Shaping a minibinder for a pyridoxamine 5'-phosphate oxidase family protein

Let's begin with a tyrosine. It sits on a strand of our target, a pyridoxamine 5'-phosphate oxidase family protein from Actinomycetota, and the first helix of a 93-residue minibinder rests against it. Every structure and effect I describe is a model's prediction, untested by experiment.

Here is the target: MSLPADLDQMARAAIDANRYMTLGTTGPDNRPRLSPVYFTHAGYRTFYWVSSPTARHSRNIEAHPDVAIAIYDSTAEIGHAHCVYIDATAAIVPDEELPQRCAEAFARVGPGATAFQPEQLSGDAPLRLYLAHATNHEVHVPGRDPSNETGIDTRRQVNP

And here is the starting binder: MKMFKVIVKKLGENKFKVTVENEKGEKREFEVREDQLAYILNALDDAIFMEAINQKPGGEVESEFGEEETRQLLKVIALLLKENPEELLKLLN

Co-folded model of the target and the binder:
């Protein structure tokens, strides 16, 4: 069975290869907003970022927590782009969870990158930690992919 | 209403200069990594971040911020660079 068993790995590779995700939120009057954010993740299912609670995407999440996420490299060669689409529920991380969540969010940042401590993301601090719990993952499968019997670009549900 | 000029110059792959200038022409400059730049500009929900990281080295982007937005930006810079926030906030006077 020569399956694209690698579709789960394709999703993992796309998530690991990119520093930014495009976060889709619902604004006032049901207007969509796209916000690129610098992110980390745990297990490809919990996605973290740090933002001001006064940013529009942060206010949008507070009012409507359902979000969409796209992760892709727009500079990839044509026919070789990997794109992951994620449905998720987002929220600000409450103060009591910050010790665990900061440890998880910043576990794999390099030694020269910022790893926030809980007190830097609470109280009078200007920034907060946010998370999104993924409820669905899909990957783009090009029509030219040998495993794609449809012959057209399609999306396949995956479980990275 | 006081306005502040924020200029971001890309110096290299992971190196940026952020300049904050008040209406009197007084300014402060900060060297930051890309991850730090994201945390600084995401505080303001400002599209200038994506423009800045997509520049070639030597390229600049510029925006104008109000006093409260600049206060938050300076507080984030102080947090990330371990600067005294009260010293940076003098730029707002």

Each design is made from the best so far, which I call the parent, and compared with it. Mutations are always in the binder. Both chains have an R33, so watch whose is whose.

With A43->I, the binder's predicted affinity stays where it was. The alanine, in helix 1, only grazes the target's S52 and L127, whereas isoleucine rests against S52. The binder's D45 also gains hydrogen bonds, but none of this amounts to an advantage, and we keep the parent.

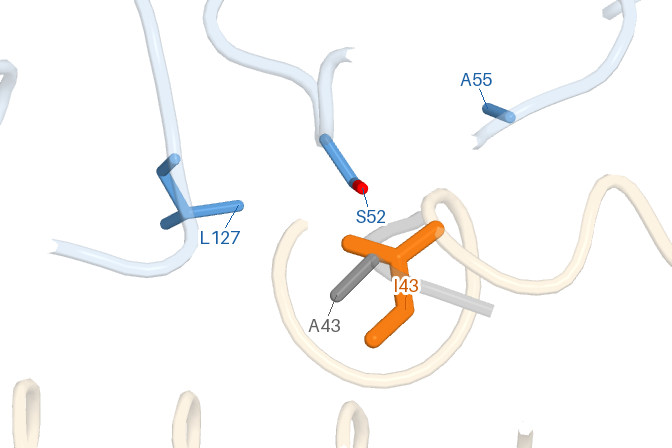
A43->I near S52, A55 and L127, with the old side chain in gray, the new one in orange and target residues in blue. These views use one predicted model apiece and draw its polar contacts as dashes; only those that persist from model to model count as bonds in the text.

The next mutation is E34->A, and the modelled hold is neither tighter nor looser. This loop glutamate hydrogen-bonds to the target's Y20, which alanine hardly reaches. That bond appears dispensable.

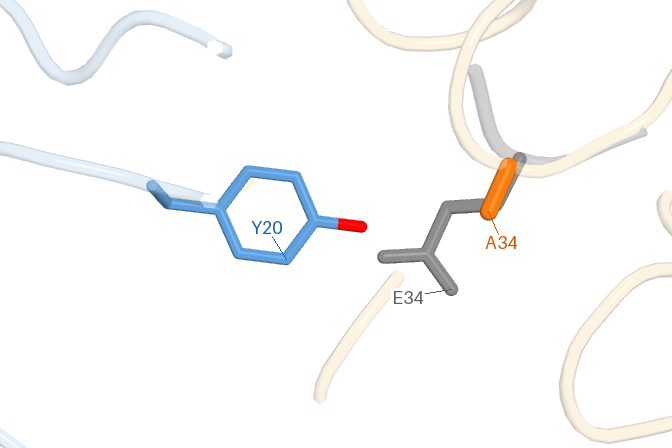
E34->A beside the target's Y20.

The A43->E + I53->V design is likely to bind about as well as the parent. Glutamate hydrogen-bonds to the target's S52 and T54, while the shorter valine in helix 2 loses isoleucine's contact with the target's Y20. A gain may be cancelling a loss, or neither may matter much.

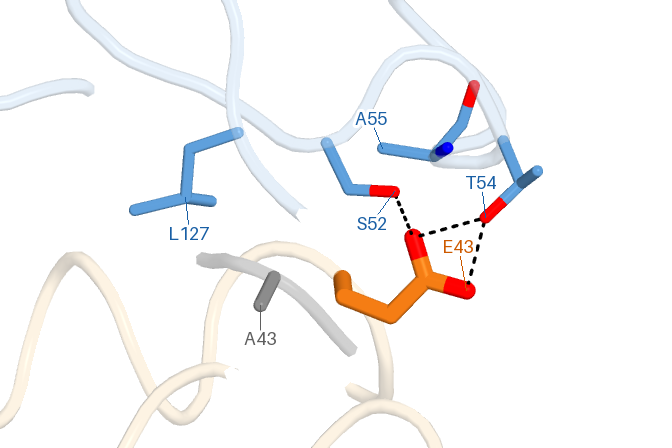
A43->E among the target's S52, T54, A55 and L127.

Now Q72->E is made in helix 3, and the computed outcome is no change in binding. Glutamine brushes the target's P126, and glutamate hydrogen-bonds to its S52 instead. A polar group must shed water to make such a bond, which may be why nothing is gained.

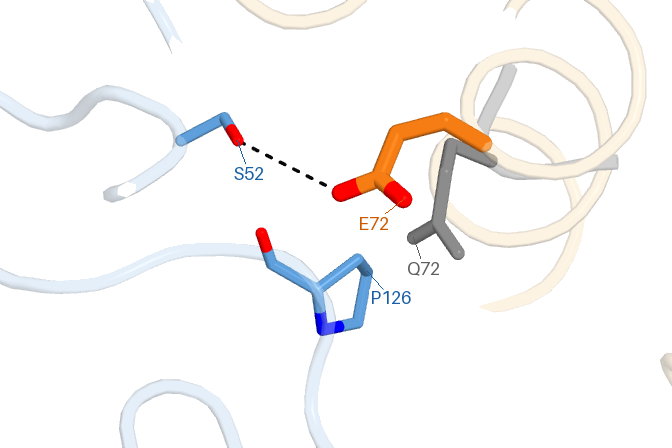
Q72->E with the target's S52 and P126.

With D45->T, predicted affinity falls. This loop aspartate forms salt bridges with the target's R33 and R56, hydrogen-bonds to the R56 backbone and lies against A55 and R56. Threonine keeps no lasting contact. The binder's neighboring D46 takes up a salt bridge with the target's R33, but apparently cannot make up the loss.

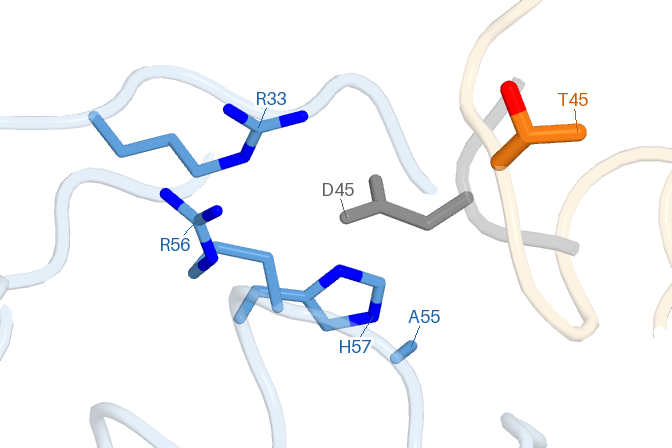
D45->T with the target's R33, A55, R56 and H57.

Take E34->V, which leaves the expected hold no tighter and no looser. Valine gives up the hydrogen bond to the target's Y20 and merely skims that residue and R19, while the binder's D46 finds the target's S35. As with alanine, the glutamate is not missed.

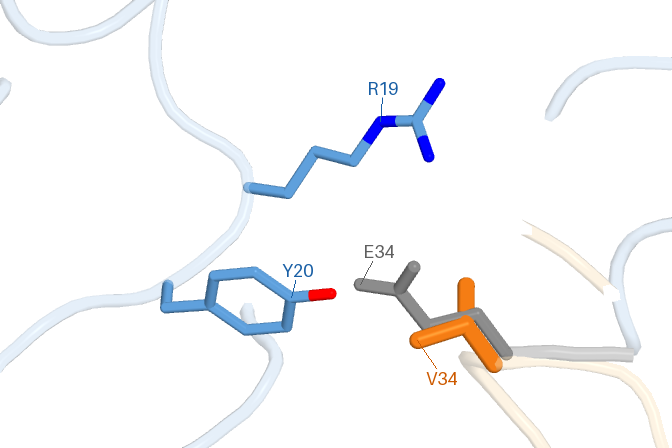
E34->V near the target's R19 and Y20.

The N42->V design is predicted to bind about as avidly as the parent. This helix 1 asparagine lightly touches several target residues, including P36 through Y38 and V50 through S52. Valine makes only glancing contact with the target's P36 and H57, so one loose fit replaces another.

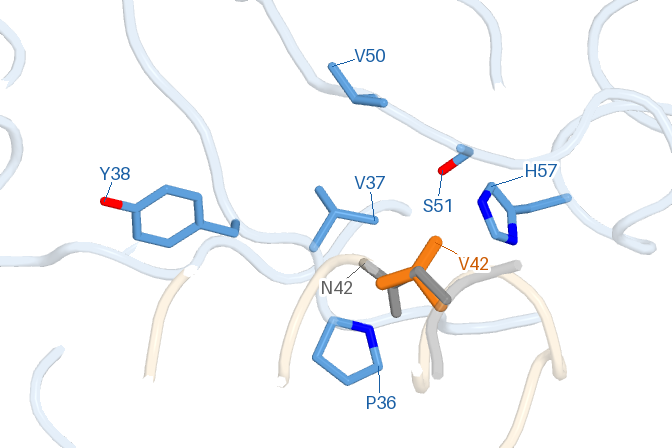
N42->V amid the target's P36, V37, Y38, V50, S51 and H57.

We turn to D45->L, and the modelled result is a decline in binding. Leucine loses the salt bridges and finds no stable partner, and new contacts from the binder's N42 and A43 do not compensate. Since a polar and a greasy replacement both fall short, I infer that the negative charge matters beside those target arginines.

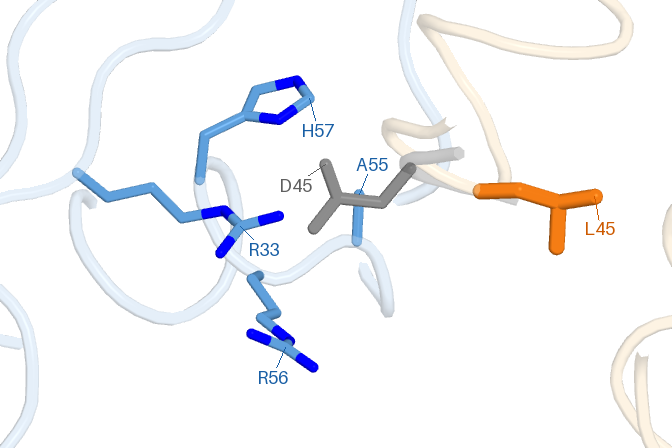
D45->L with the target's R33, A55, R56 and H57.

With R33->A + L79->V, computed affinity drops. The binder's loop arginine lies along the target's G112 and A113 and hydrogen-bonds to T114 and the G112 backbone. Alanine does none of that. In helix 3, valine keeps leucine's contact with the target's Q120 and adds P126. I suspect the missing arginine, although this pair cannot settle the matter.

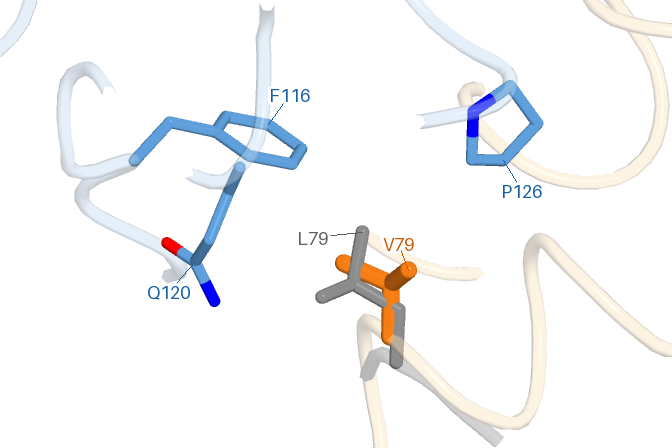
L79->V near the target's F116, Q120 and P126.

The mutations now are A47->P + K82->G, and the predicted hold is tighter. Neither position 47, in helix 2, nor position 82, in a loop, has a lasting target contact before or after. Yet the binder's D45 gains hydrogen bonds to the target's R33, S35 and H57 backbone. Proline restricts the backbone and might steady the nearby loop, but we cannot separate it from the glycine. The same bonds also appear with A43->I to no benefit, so the contacts don't fully explain the gain. This design becomes the parent.

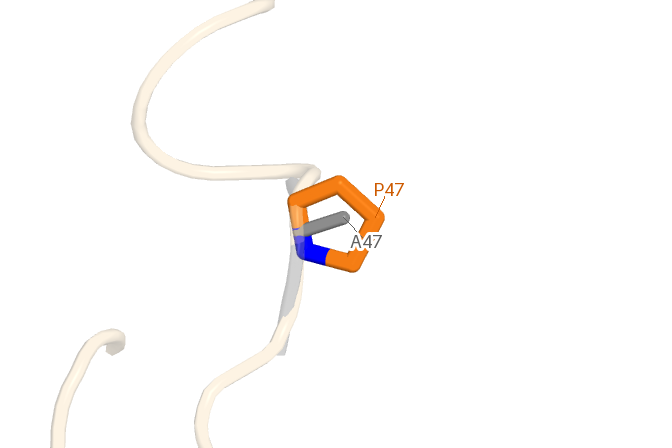
A47->P, with no target residue near enough to be drawn.

The D35->N + Y39->F design is expected to bind far less avidly than this new parent. Both positions are in helix 1. Aspartate hydrogen-bonds to the target's T114, backbone included, and touches its Y38 and A113, while asparagine keeps only Y38. Phenylalanine preserves tyrosine's packing against the target's Y38, V50 and F116 and adds T114. The binder's R33 also loses its bond to T114, and D45 its hydrogen bonds to the target's R33 and S35. The disrupted network around T114 is a plausible cause, though the missing tyrosine hydroxyl may contribute.

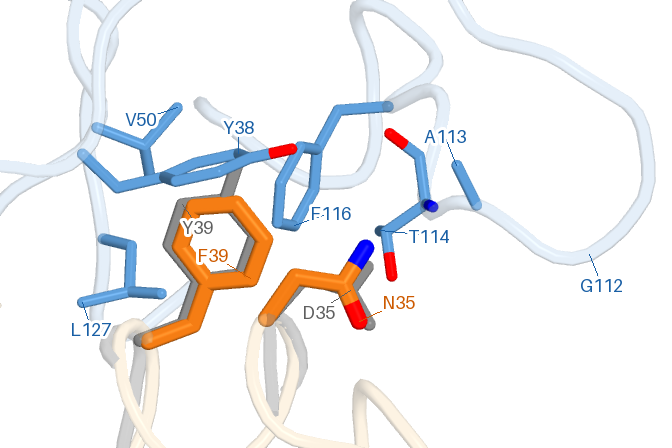
D35->N + Y39->F with target residues including Y38, V50, A113, T114 and F116.

The binder next receives Q36->E, and the prediction is no change in binding. Either side chain at this helix 1 position only brushes the target's T114, and added packing between the binder's E34 and the target's Y20 makes no evident difference.

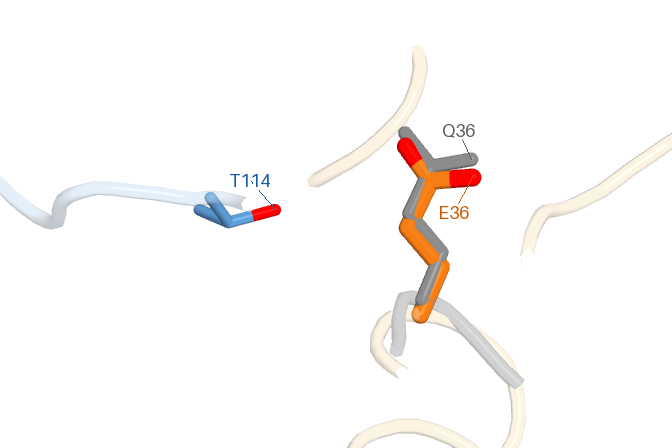
Q36->E beside the target's T114.

With L79->N, modelled affinity goes down. In this parent, leucine sits against the target's Q120 and P126, and asparagine retains only P126. The patch probably prefers a nonpolar side chain to an amide that finds no hydrogen bond there.

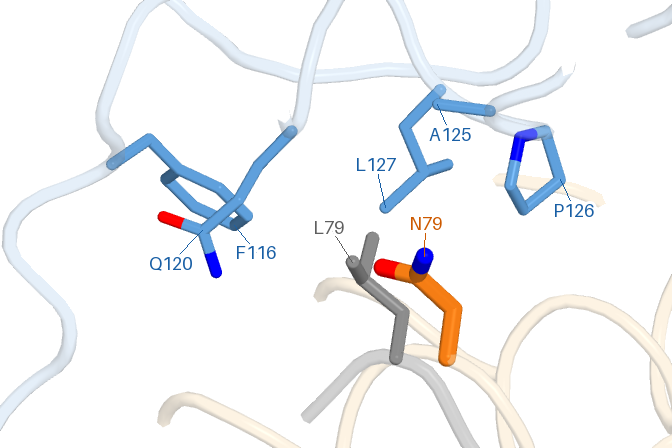
L79->N among the target's F116, Q120, A125, P126 and L127.

Consider Q72->D + V76->M, both in helix 3: the computed hold is looser. In this parent, glutamine hydrogen-bonds to the target's S52 and P126 backbone, whereas the shorter aspartate just grazes T54. Methionine meets the target's P126 and L127, as valine does. Helix 1 gains some contacts, and the binder's D45 loses its backbone bond to the target's R33. Either mutation could be responsible.

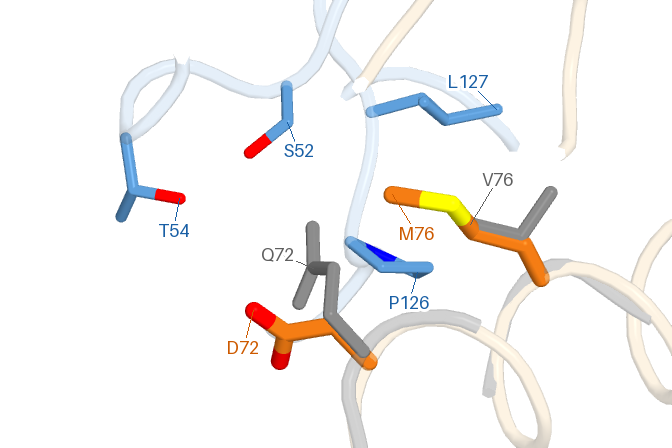
Q72->D + V76->M with the target's S52, T54, P126 and L127.

The D45->T design, now built on the current parent, is predicted to bind less avidly than that parent. Here aspartate has a salt bridge with the target's R33 and hydrogen bonds to its R33, S35 and H57. Threonine loses them all. The partners have shifted since the start, but the preference for aspartate persists.

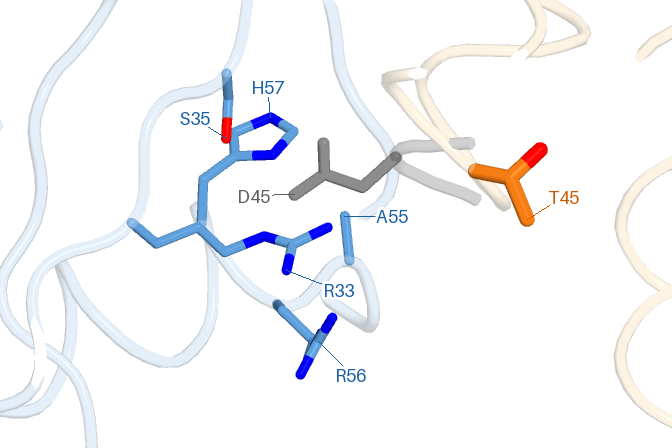
D45->T with the target's R33, S35, A55, R56 and H57.

The binder's R33->M comes next, and the expected outcome is weaker binding. Methionine is long but has no guanidinium group, so the hydrogen bonds to the target's G112 backbone and T114 vanish, leaving a faint touch on G112. This isolates the arginine and supports our earlier suspicion.

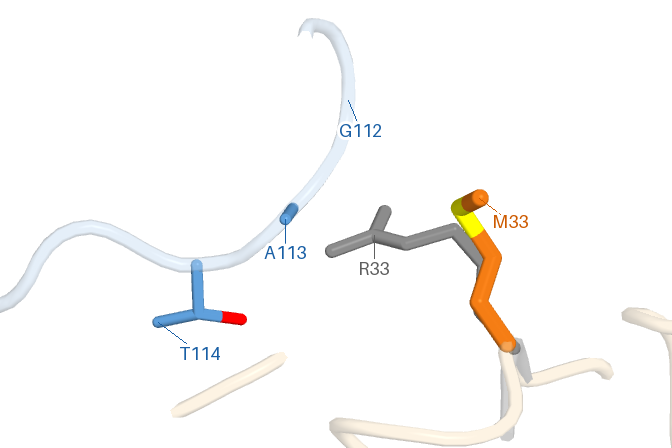
The binder's R33->M beside the target's G112, A113 and T114.

With R33->S + D45->L, predicted affinity falls steeply. Serine loses hold of the target's G112 and T114. Leucine does settle against the target's A55, R56 and H57, but without aspartate's salt bridge or hydrogen bonds. Replacing either residue alone is costly, so the large drop plausibly reflects both losses.

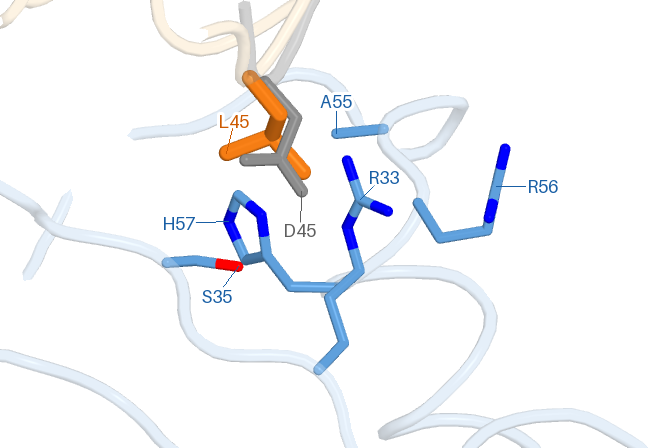
D45->L among the target's R33, S35, A55, R56 and H57.

Now the mutation is Q72->L, and the modelled hold tightens. Leucine trades glutamine's hydrogen bonds to the target's S52 and P126 backbone for packing against S52. In helix 1, A38 now meets the target's Y20 and Y38, and Y39 meets its T114. The binder also gives up R33's packing against G112, F49's against Y20, and D45's bond to the H57 backbone. Perhaps leucine reaches the target's S52 without the cost of drying a polar group, which would fit glutamate's lack of benefit. This design becomes the parent.

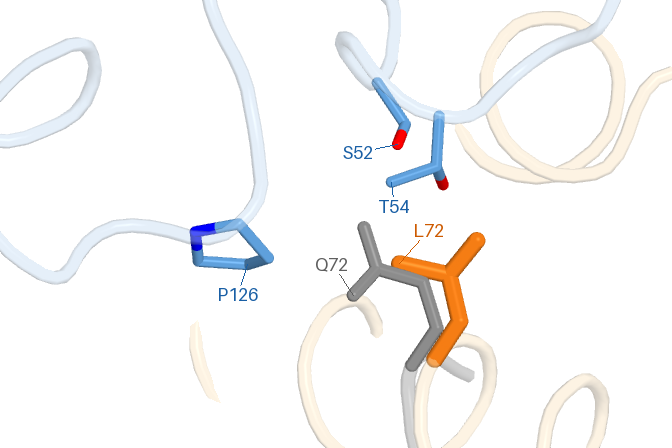
Q72->L near the target's S52, T54 and P126.

That leaves A47->P + Q72->L + K82->G as the best design overall. It is predicted to bind far better than the starting binder, and its interface is modelled with confidence.

Here is its sequence: MKMFKVIVKKLGENKFKVTVENEKGEKREFEVREDQLAYILNALDDPIFMEAINQKPGGEVESEFGEEETRLLLKVIALLLGENPEELLKLLN

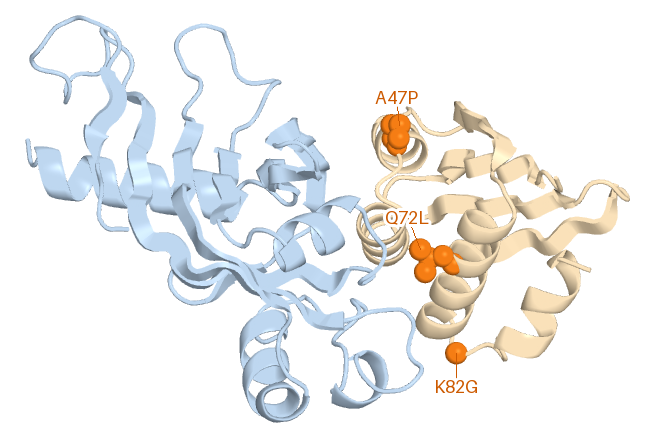
The whole final complex, with the target in pale blue, the binder in pale orange and the side chains that differ from the start as orange spheres.

So what does this target want? The predictions favor polar anchors on either side of a packed center. On one side, they favor aspartate at binder position 45, facing the target's R33, S35 and H57. On the other, they favor arginine at binder position 33, bonding to the target's G112 and T114. The binder's D35 and Y39 are best kept too, although they are only changed together: D35 joins the bonds to T114, while Y39 lies against the target's Y38, V50 and F116.

Along helix 3, the predictions favor nonpolar side chains, with leucine at 72 against the target's S52 and leucine at 79 against its Q120, P126 and L127. The binder's V76 and L80 complete that face, though their individual worth is unknown. Away from the interface, proline at 47 and glycine at 82 are favored as a pair.

Binder positions 34, 36, 42, 43 and 53 tolerate the mutations tried without predicted gain, and an extra hydrogen bond is no guarantee of improvement. The predictions advise against trading the charged anchors for neutral side chains, even ones that still pack, against a small polar residue at 79, and against combining aspartate at 72 with methionine at 76.